Substitutions in a helical minibinder against a Microbacterium pentapeptide repeat-containing protein

A single phenylalanine is the only aromatic residue in the site considered here, a largely charged and polar surface of strands and loops on a pentapeptide repeat-containing protein from Microbacterium. The binder is a 69-residue miniprotein with two helices and a run of aspartates at its N-terminus.

Target sequence: MARSSTPLAPRISAPDLPATLDPATLRPRIEVIAALVEGLSGEVDASNAHLSESVLRDVDVARLDLSRSRLVDVDIQELRGVEINGRETRWQTVRVTGGRVATLDLSRSSLSGVEFRGLRVDYLTLAGCDAFDVLFVDCIIGSLDAPQAKLGRVAFEGCRVDDVDNRGWKIEHVDLRGLDAVRYLDMAGLRGATMGDQQVTALGRHFAAAVGVDVRD

Starting binder: DDDDDDDDDDIREAIRRLAFEAMRDMLSKLLRALREYLESGSPEAKREFLEKLRAYAKEFREVLEDFED

Predicted complex (target, then binder):
């Protein structure tokens, strides 16, 4: 009996949204359900908030603080910003489609059933996060800083990243075949991940160095 | 005393925790759909309630199977 020889795909579903959404804005500790939040700009403090069955549309901020917030069934359309602080957040059944963010900080967060699609992020941190059922599609990431992350059923489609800090990964069903990565900081720490033949060949010098093999031309 | 067993337990514990949190949120939506059905009695409200009930039951079963493995 094969024991998960093929990585299980992330379980992703669209946010469950009601037919009618009421306009709203964000502030610390706000609790909203069935809200449409459009055009956030400047500096926005939405820390310790609870957003459910809601849409955030056309975000273009200098800073958005979502620290310690919970997002459940949230659809984020066009996420743009310099700094988005999502430290210690909980994301459940969330979809982010389109946008460009300089710093997206999801450190020490919990992600379950989350999809990032068509997003550019210069610096993405998932340091110390729990990420289960997470899918990245057509994303471009400069640095993926994810030390000590716990990852289960995570996959990538059509993505690229320059650097991945994967020190301390605890992973199960992590499929890297759709992630074109220039390098991983801890090659041995990829134990348990799935890669394709071409990826392994492209990273061969890094794998060799990780086990002490001296590679010369 | 190897870290290998601890690693597996940590991941499975995290999966279970997140799954239970997801079920709690699904239950909240299920109860709201039930209220809407009880108030309206419409066939559409009934279908919505039953769809959410099936989704909740499916998730619960998957969590139970994961727990027993």
């Amino acid at each position: 009996m094969a024991r998960s020889s093929t990585p299980l795909a992330p379980r992703i579903s669209a946010p469950d949204l009601p037919a009618t959404l009421d306009p709203a804005t964000l502030r610390p500790r706000i609790e909203v359900i069935a809200a449409l939040v459009e055009g956030l700009s400047g500096e926005v403090d939405a820390s310790n908030a609870h957003l459910s069955e809601s849409v955030l549309r056309d975000v273009d901020v200098a800073r958005l603080d979502l620290s310690r917030s919970r997002l459940v069934d949230v659809d984020i359309q066009e996420l743009r910003g310099v700094e988005i602080n999502g430290r210690e957040t909980r994301w459940q059944t969330v979809r982010v489609t389109g946008g460009r963010v300089a710093t997206l900080d999801l450190s020490r967060s919990s992600l379950s059933g989350v999809e990032f699609r068509g997003l550019r992020v210069d610096y993405l941190t998932l340091a110390g996060c729990d990420a289960f059922d997470v899918l990245f599609v057509d994303c471009i990431i400069g640095s993926l800083d994810a030390p000590q992350a716990k990852l289960g059923r995570v996959a990538f489609e059509g993505c690229r990243v320059d650097d991945v800090d994967n020190r301390g990964w605890k992973i199960e069903h992590v499929d890297l075949r759709g992630l074109d990565a220039v390098r991983y900081l801890d090659m041995a720490g990829l134990r348990g991940a799935t890669m394709g033949d071409q990826q392994v060949t492209a990273l061969g010098r890094h794998f060799a160095a990780a086990v002490g093999v001296d590679v010369r031309d | 005393d190897d870290d290998d067993d601890d690693d597996d337990d940590d991941i499975r514990e995290a999966i279970r925790r997140l799954a239970f949190e997801a079920m709690r949120d699904m239950l909240s939506k299920l109860l709201r759909a039930l209220r809407e059905y009880l108030e309206s009695g419409s066939p559409e409200a009934k279908r919505e309630f039953l769809e959410k009930l099936r989704a909740y039951a499916k998730e619960f079963r998957e969590v139970l199977e994961d727990f027993e493995d």

All structures and changes in binding are computed predictions, not laboratory measurements. Each trial applies substitutions to the best binder so far, called the incumbent, and is compared with it. The first incumbent is the starting design, which the model cannot place on the target with confidence.

Trial 1. By the model's reckoning, the D7W/R12D/E21I variant is a weaker binder than the incumbent. These substitutions, all in helix 1, replace two acidic side chains with hydrophobic ones and reverse the charge at position 12. Neither design has a reliable placement, so no contact explains the decline, and the variant is discarded.

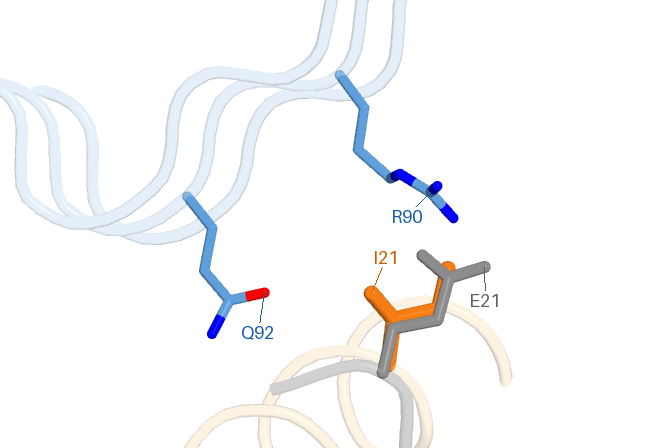
E21I is shown with target Arg90 and Gln92, with the old side chain gray, the new one orange and the target's residues blue. These views use one predicted model apiece and draw its polar contacts as dashes; a bond that most other predictions lack is treated as absent in the text.

Trial 2. In the presence of K29E, predicted binding appears diminished. This lone substitution reverses a charge in helix 1 and makes an already acidic binder more so. The model evidently prefers lysine to glutamate here, but the docking is too uncertain to identify a partner for either. Lys29 stays.

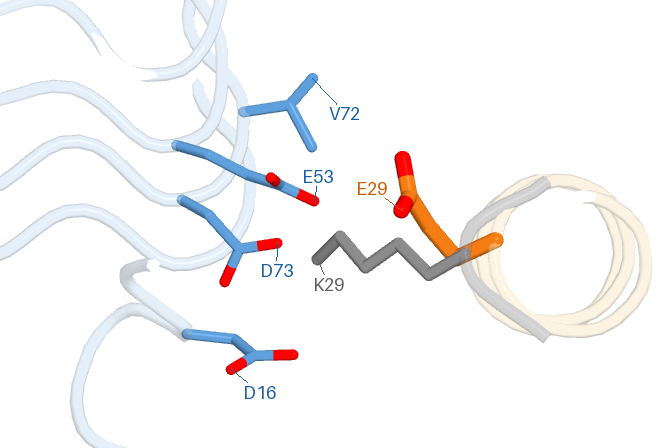
K29E is shown with target Asp16, Glu53, Val72 and Asp73.

Trial 3. Checked in silico, D10E/A14T/E21S looks neutral. Within helix 1, it lengthens one acidic side chain, puts a small branched residue in place of alanine and trades a glutamate for serine. The binder still finds no definite position on the target, and the substitutions are not kept.

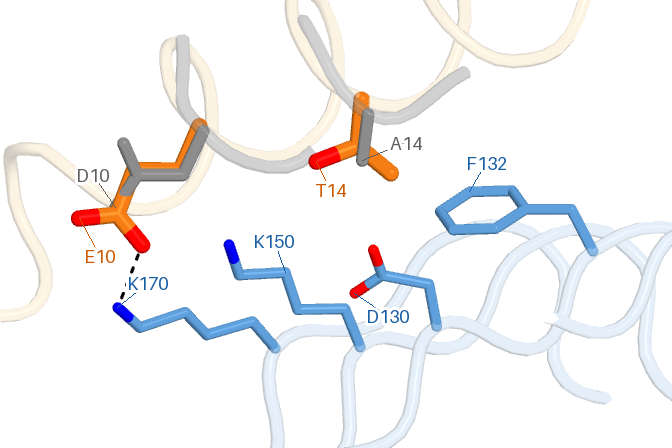
D10E and A14T are shown with target Asp130, Phe132, Lys150 and Lys170.

Trial 4. The model estimates that R12E/R32K diminishes binding. In helix 1, position 12 turns negative, while position 32 keeps its positive charge but loses arginine's guanidinium group. There are no trustworthy contacts to show which change matters, and both arginines remain.

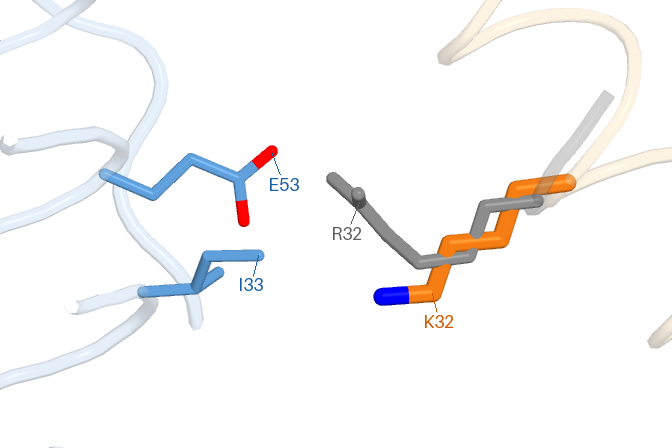
R32K is shown with target Ile33 and Glu53.

Trial 5. With R17P/R32E/E62D included, the binder is expected to underperform the incumbent, and the set is rejected. Proline lacks a backbone amide hydrogen and could disrupt helix 1 at position 17. That helix also undergoes a charge reversal, and an acidic side chain in helix 2 is shortened. With the binding mode unresolved, these effects cannot be separated.

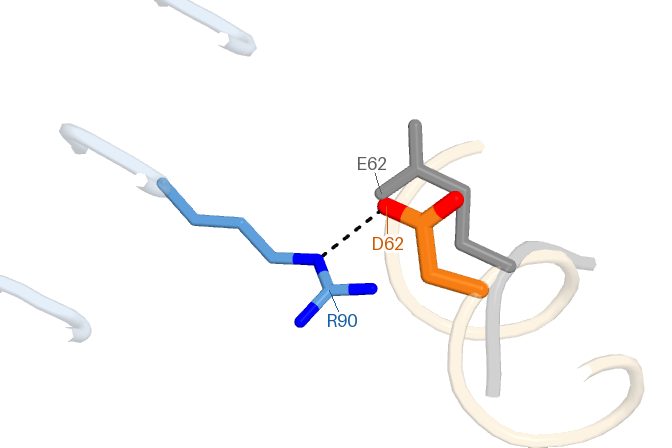
E62D is shown with target Arg90, the old binder laid onto the new pose.

Trial 6. The R12Y/E59W variant is predicted to bind about as well as the incumbent. Each helix exchanges a charged residue for an aromatic one. Large rings can bury considerable surface, but these two do not produce a credible complex, and neither is adopted.

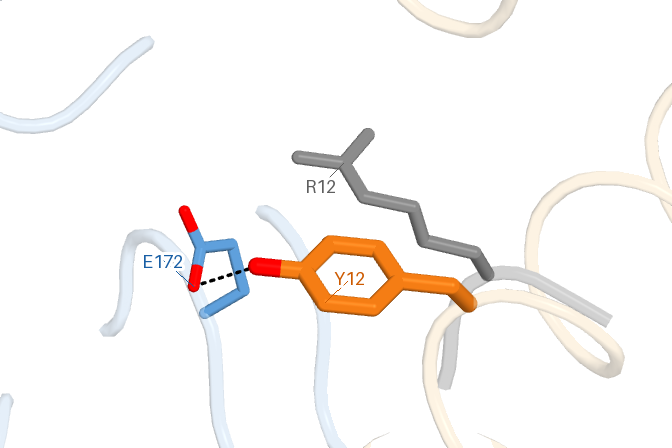
R12Y is shown with target Glu172.

Trial 7. In the presence of R12Q/R24M/E62H, computed binding appears unaffected, and the incumbent stands. Helix 1 loses two positive charges and helix 2 a negative one, with the placement still uncertain. Neutral residues at position 12 have accompanied level outcomes and acidic ones declines, although always alongside other substitutions.

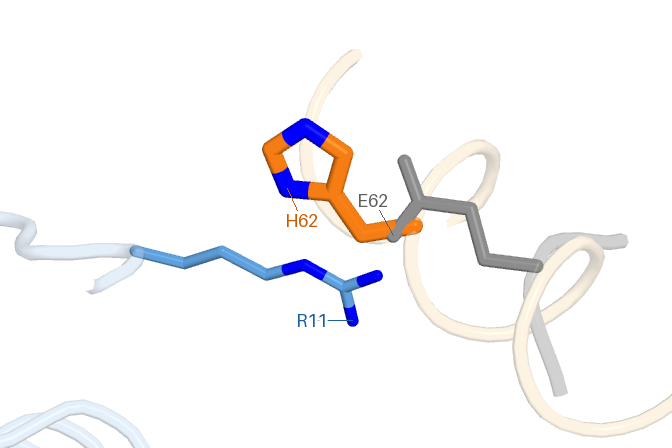
E62H is shown with target Arg11.

Trial 8. Evaluated computationally, R17P/R24H/R32Q looks like a downgrade and is set aside. It removes three arginines from helix 1 and again inserts proline at position 17. A distorted helix or the loss of positive charge could be responsible, but no dependable contacts distinguish the two.

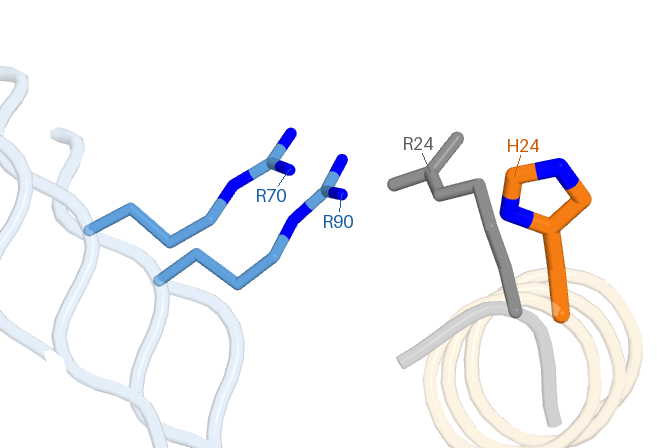
R24H is shown with target Arg70 and Arg90.

Trial 9. The model estimates that K29E/E62D weakens binding. The charge reversal in helix 1 is unfavorable by itself in trial 2, and shortening the acidic side chain in helix 2 does not rescue it. The complex remains ill defined, and neither substitution is retained.

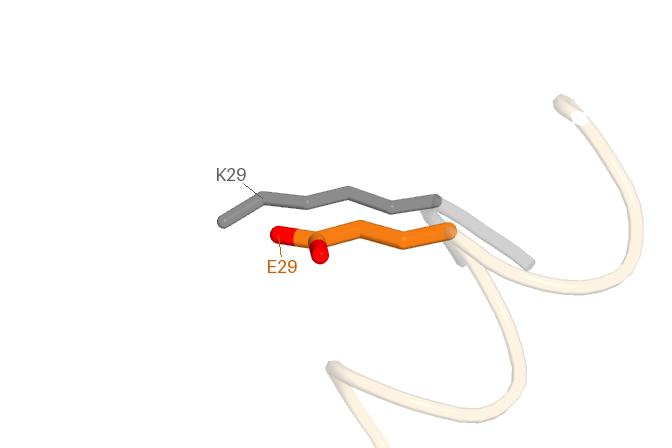
K29E is shown with the old binder laid onto the new pose and no target residue close enough to be drawn.

Trial 10. Carrying D10Y/A22S/R32N, the binder is expected to fall short of the incumbent. Helix 1 loses a charge of each sign, and a helix-favoring alanine becomes serine. Again no contacts account for the result. Every variant lacking binder Arg32 has fared worse, though none changes it alone. The starting design remains the incumbent.

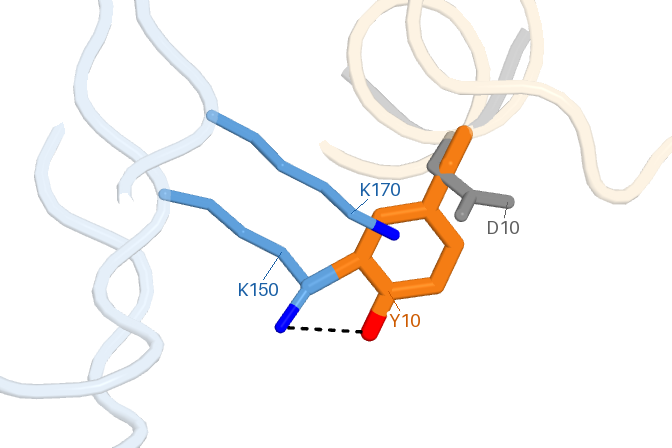
D10Y is shown with target Lys150 and Lys170.

Trial 11. By the model's reckoning, the A14T/D25E variant is about as good a binder as the incumbent. Both changes in helix 1 are modest, adding a little bulk at position 14 and one methylene to the acid at position 25. They leave the binder's orientation unsettled and are not carried forward.

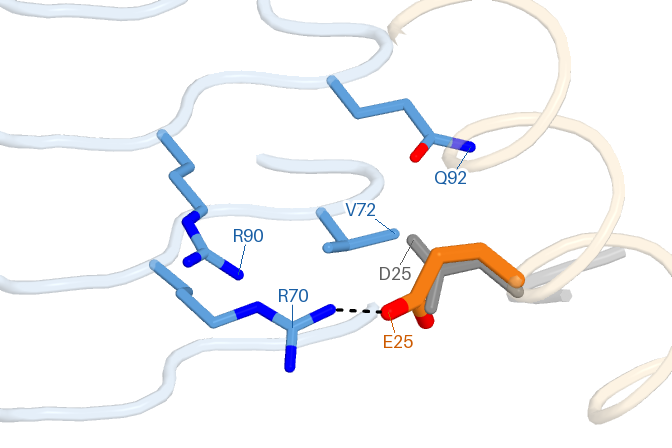
D25E is shown with target Arg70, Val72, Arg90 and Gln92.

Trial 12. In the presence of A14F, modelled binding appears reduced, so Ala14 is kept. Threonine at this helix 1 position appears in two level variants, whereas the much larger phenylalanine is unfavorable on its own. This suggests limited room, though there is no reliable structure in which to confirm a clash.

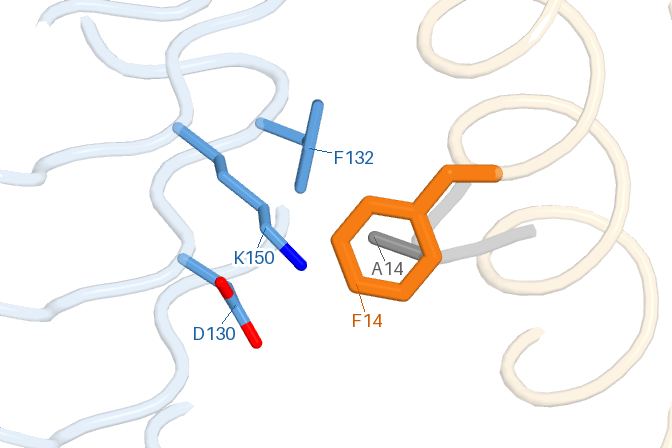
A14F is shown with target Asp130, Phe132 and Lys150.

Trial 13. Checked in silico, I11L/I15V looks like an upgrade, and it becomes the incumbent. The model now places the binder confidently. In helix 1, Leu11 lies against target Phe132, Lys150, Lys170, Ile171 and Glu172, and Val15, one turn along, also touches Phe132. The ring, the isoleucine and the aliphatic stems of the charged residues offer a nonpolar patch. Leucine may fit it better than the β-branched isoleucine, and it also favors a helix more, but the gain belongs to the pair.

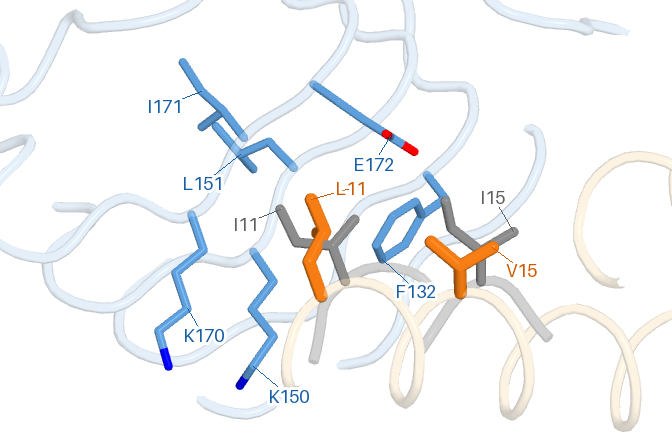
I11L and I15V are shown with target Phe132, Lys150, Leu151, Lys170, Ile171 and Glu172.

Trial 14. The model estimates that D10N diminishes binding. In the incumbent, Asp10 of helix 1 forms a salt bridge with target Lys170. Asparagine is nearly the same shape but uncharged, and with it the model loses confidence in the whole placement. The charge pair probably helps to hold this end of the helix, and Asp10 is retained.

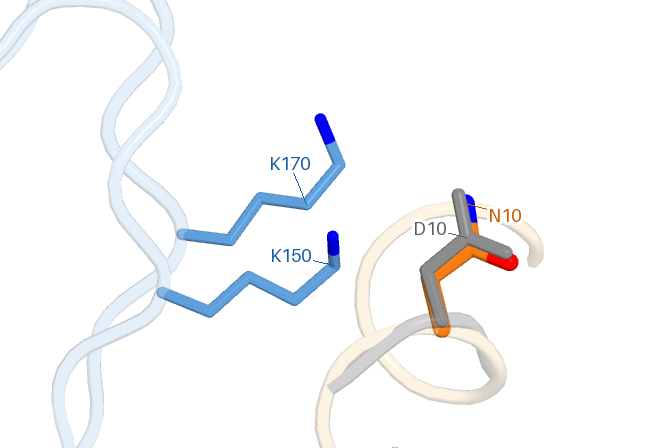
D10N is shown with target Lys150 and Lys170.

Trial 15. With D7P/E62Q included, the binder is expected to underperform the incumbent. Asp7 in helix 1 rests against target Lys170 and forms a second salt bridge to it, while Glu62 in helix 2 contacts target Arg11 through packing and a backbone hydrogen bond. The variant has no well-defined binding mode and is dropped. Proline cannot supply the salt bridge and constrains the backbone, which makes it a plausible cause, but it is not tested alone.

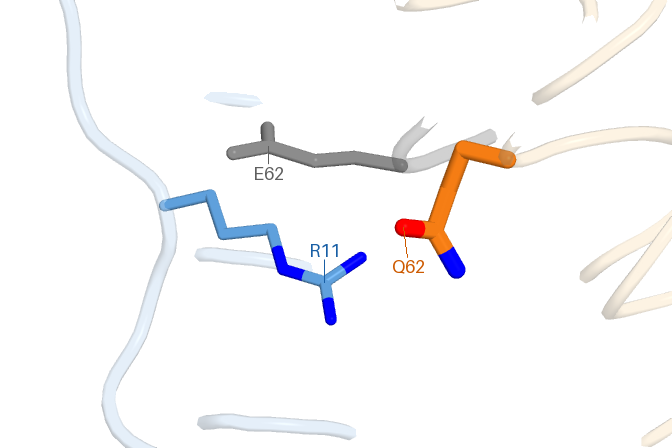
E62Q is shown with target Arg11.

Trial 16. The V15K variant is predicted to be a much stronger binder than the incumbent, and replaces it. Where valine in helix 1 only touches target Phe132, lysine keeps that contact and adds a salt bridge to target Glu172. The large gain probably arises because its aliphatic stem covers the ring while its amine reaches the acid. Elsewhere, binder Ala14 now meets target Asp130, and binder Arg17 hydrogen-bonds to target Ser110. Binder Asp66 also comes near the like-charged target Asp133, without cancelling the benefit.

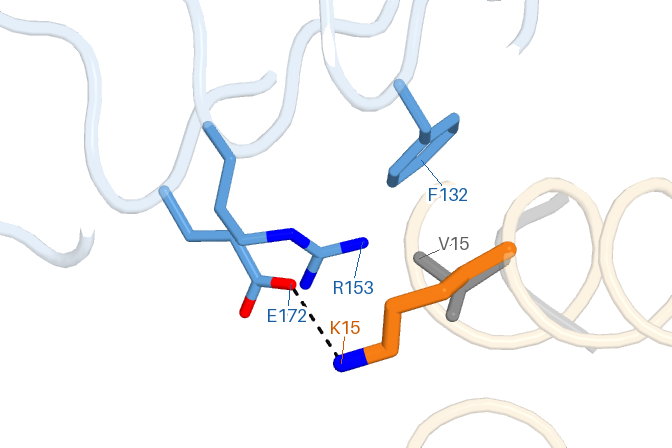
V15K is shown with target Phe132, Arg153 and Glu172.

Trial 17. In the presence of D1N/A55K/E59R, predicted binding appears enhanced, and all three are carried forward. In helix 2, Ala55 has no consistent partner, whereas Lys55 forms a salt bridge with target Asp16. Glu59 hydrogen-bonds to target Ser13; Arg59 instead bonds to the backbone of target Ala14 and pairs with target Asp73. Position 1, in the terminal loop, makes no lasting contact in either form. Binder Lys29 gains a salt bridge to target Glu53, while binder Arg17 loses its bond to target Ser110. Better charge matching with this acidic region is the likely explanation, although no substitution is isolated.

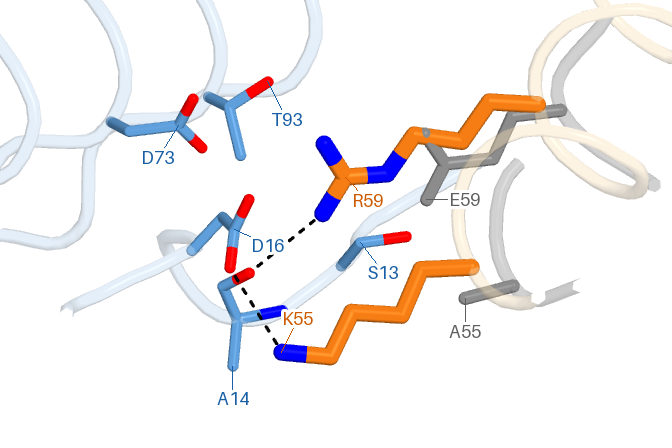
E59R and A55K are shown with target Ser13, Ala14, Asp16, Asp73 and Thr93.

Trial 18. Evaluated computationally, E62N/V63W looks like an improvement, and both helix 2 substitutions are kept. Asn62 preserves the packing and backbone hydrogen bond that glutamate makes with target Arg11, so these contacts do not require a negative charge. Val63 only grazes that arginine, whereas Trp63 lies against target Gln92. Binder Ala22 now also meets Gln92, and binder Lys55 and Tyr56 press against target Asp16. The broad indole may help the two surfaces fit more closely, but its contribution cannot be separated from that of Asn62.

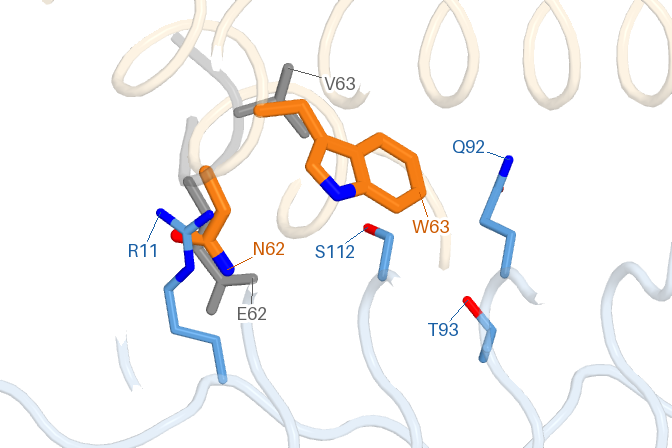
E62N and V63W are shown with target Arg11, Gln92, Thr93 and Ser112.

The best design overall is that of trial 18, which differs from the start by D1N/I11L/I15K/A55K/E59R/E62N/V63W. It has a confidently modelled interface and is predicted to bind far better than the starting design.

Final binder: NDDDDDDDDDLREAKRRLAFEAMRDMLSKLLRALREYLESGSPEAKREFLEKLRKYAKRFRNWLEDFED

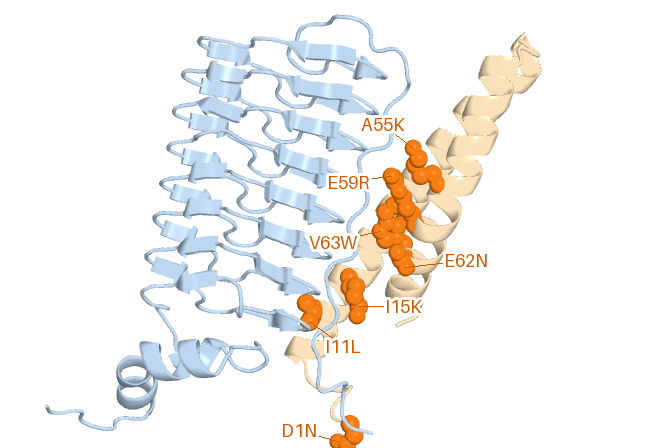
The whole final complex is shown with the target pale blue, the binder pale orange and the side chains that differ from the start as orange spheres.

Against this target, the predictions favor a compact nonpolar contact on Phe132 surrounded by matched charges. Binder Leu11, Ala14, Lys15 and Leu18 cover the ring. Position 11 suits an aliphatic side chain, position 14 a small one, and position 15 a long basic one that also reaches target Glu172. Acidic residues at binder positions 7 and 10 pair with target Lys170, and binder Arg17 pairs with target Asp130.

Farther along, the predictions favor basic side chains at binder positions 29, 32, 52, 55 and 59, facing the acidic group of target Asp16, Glu53 and Asp73. Binder Asp25 pairs with target Arg90, Glu65 and Asp66 pair with target Arg11, and Trp63 supplies a broad surface against target Gln92. Several of these roles rest on the final model alone.

The clearest changes to avoid, each predicted to weaken binding by itself, are loss of the charge at position 10, phenylalanine at 14 and glutamate at 29. Proline in helix 1 and replacement of Arg32 are also suspect, though seen only in combinations. Like charges remain close between binder Lys15 and target Arg153, binder Arg24 and target Arg90, binder Asp66 and target Asp133, and binder Asp69 and target Glu172; whether relieving them would improve predicted binding is unresolved.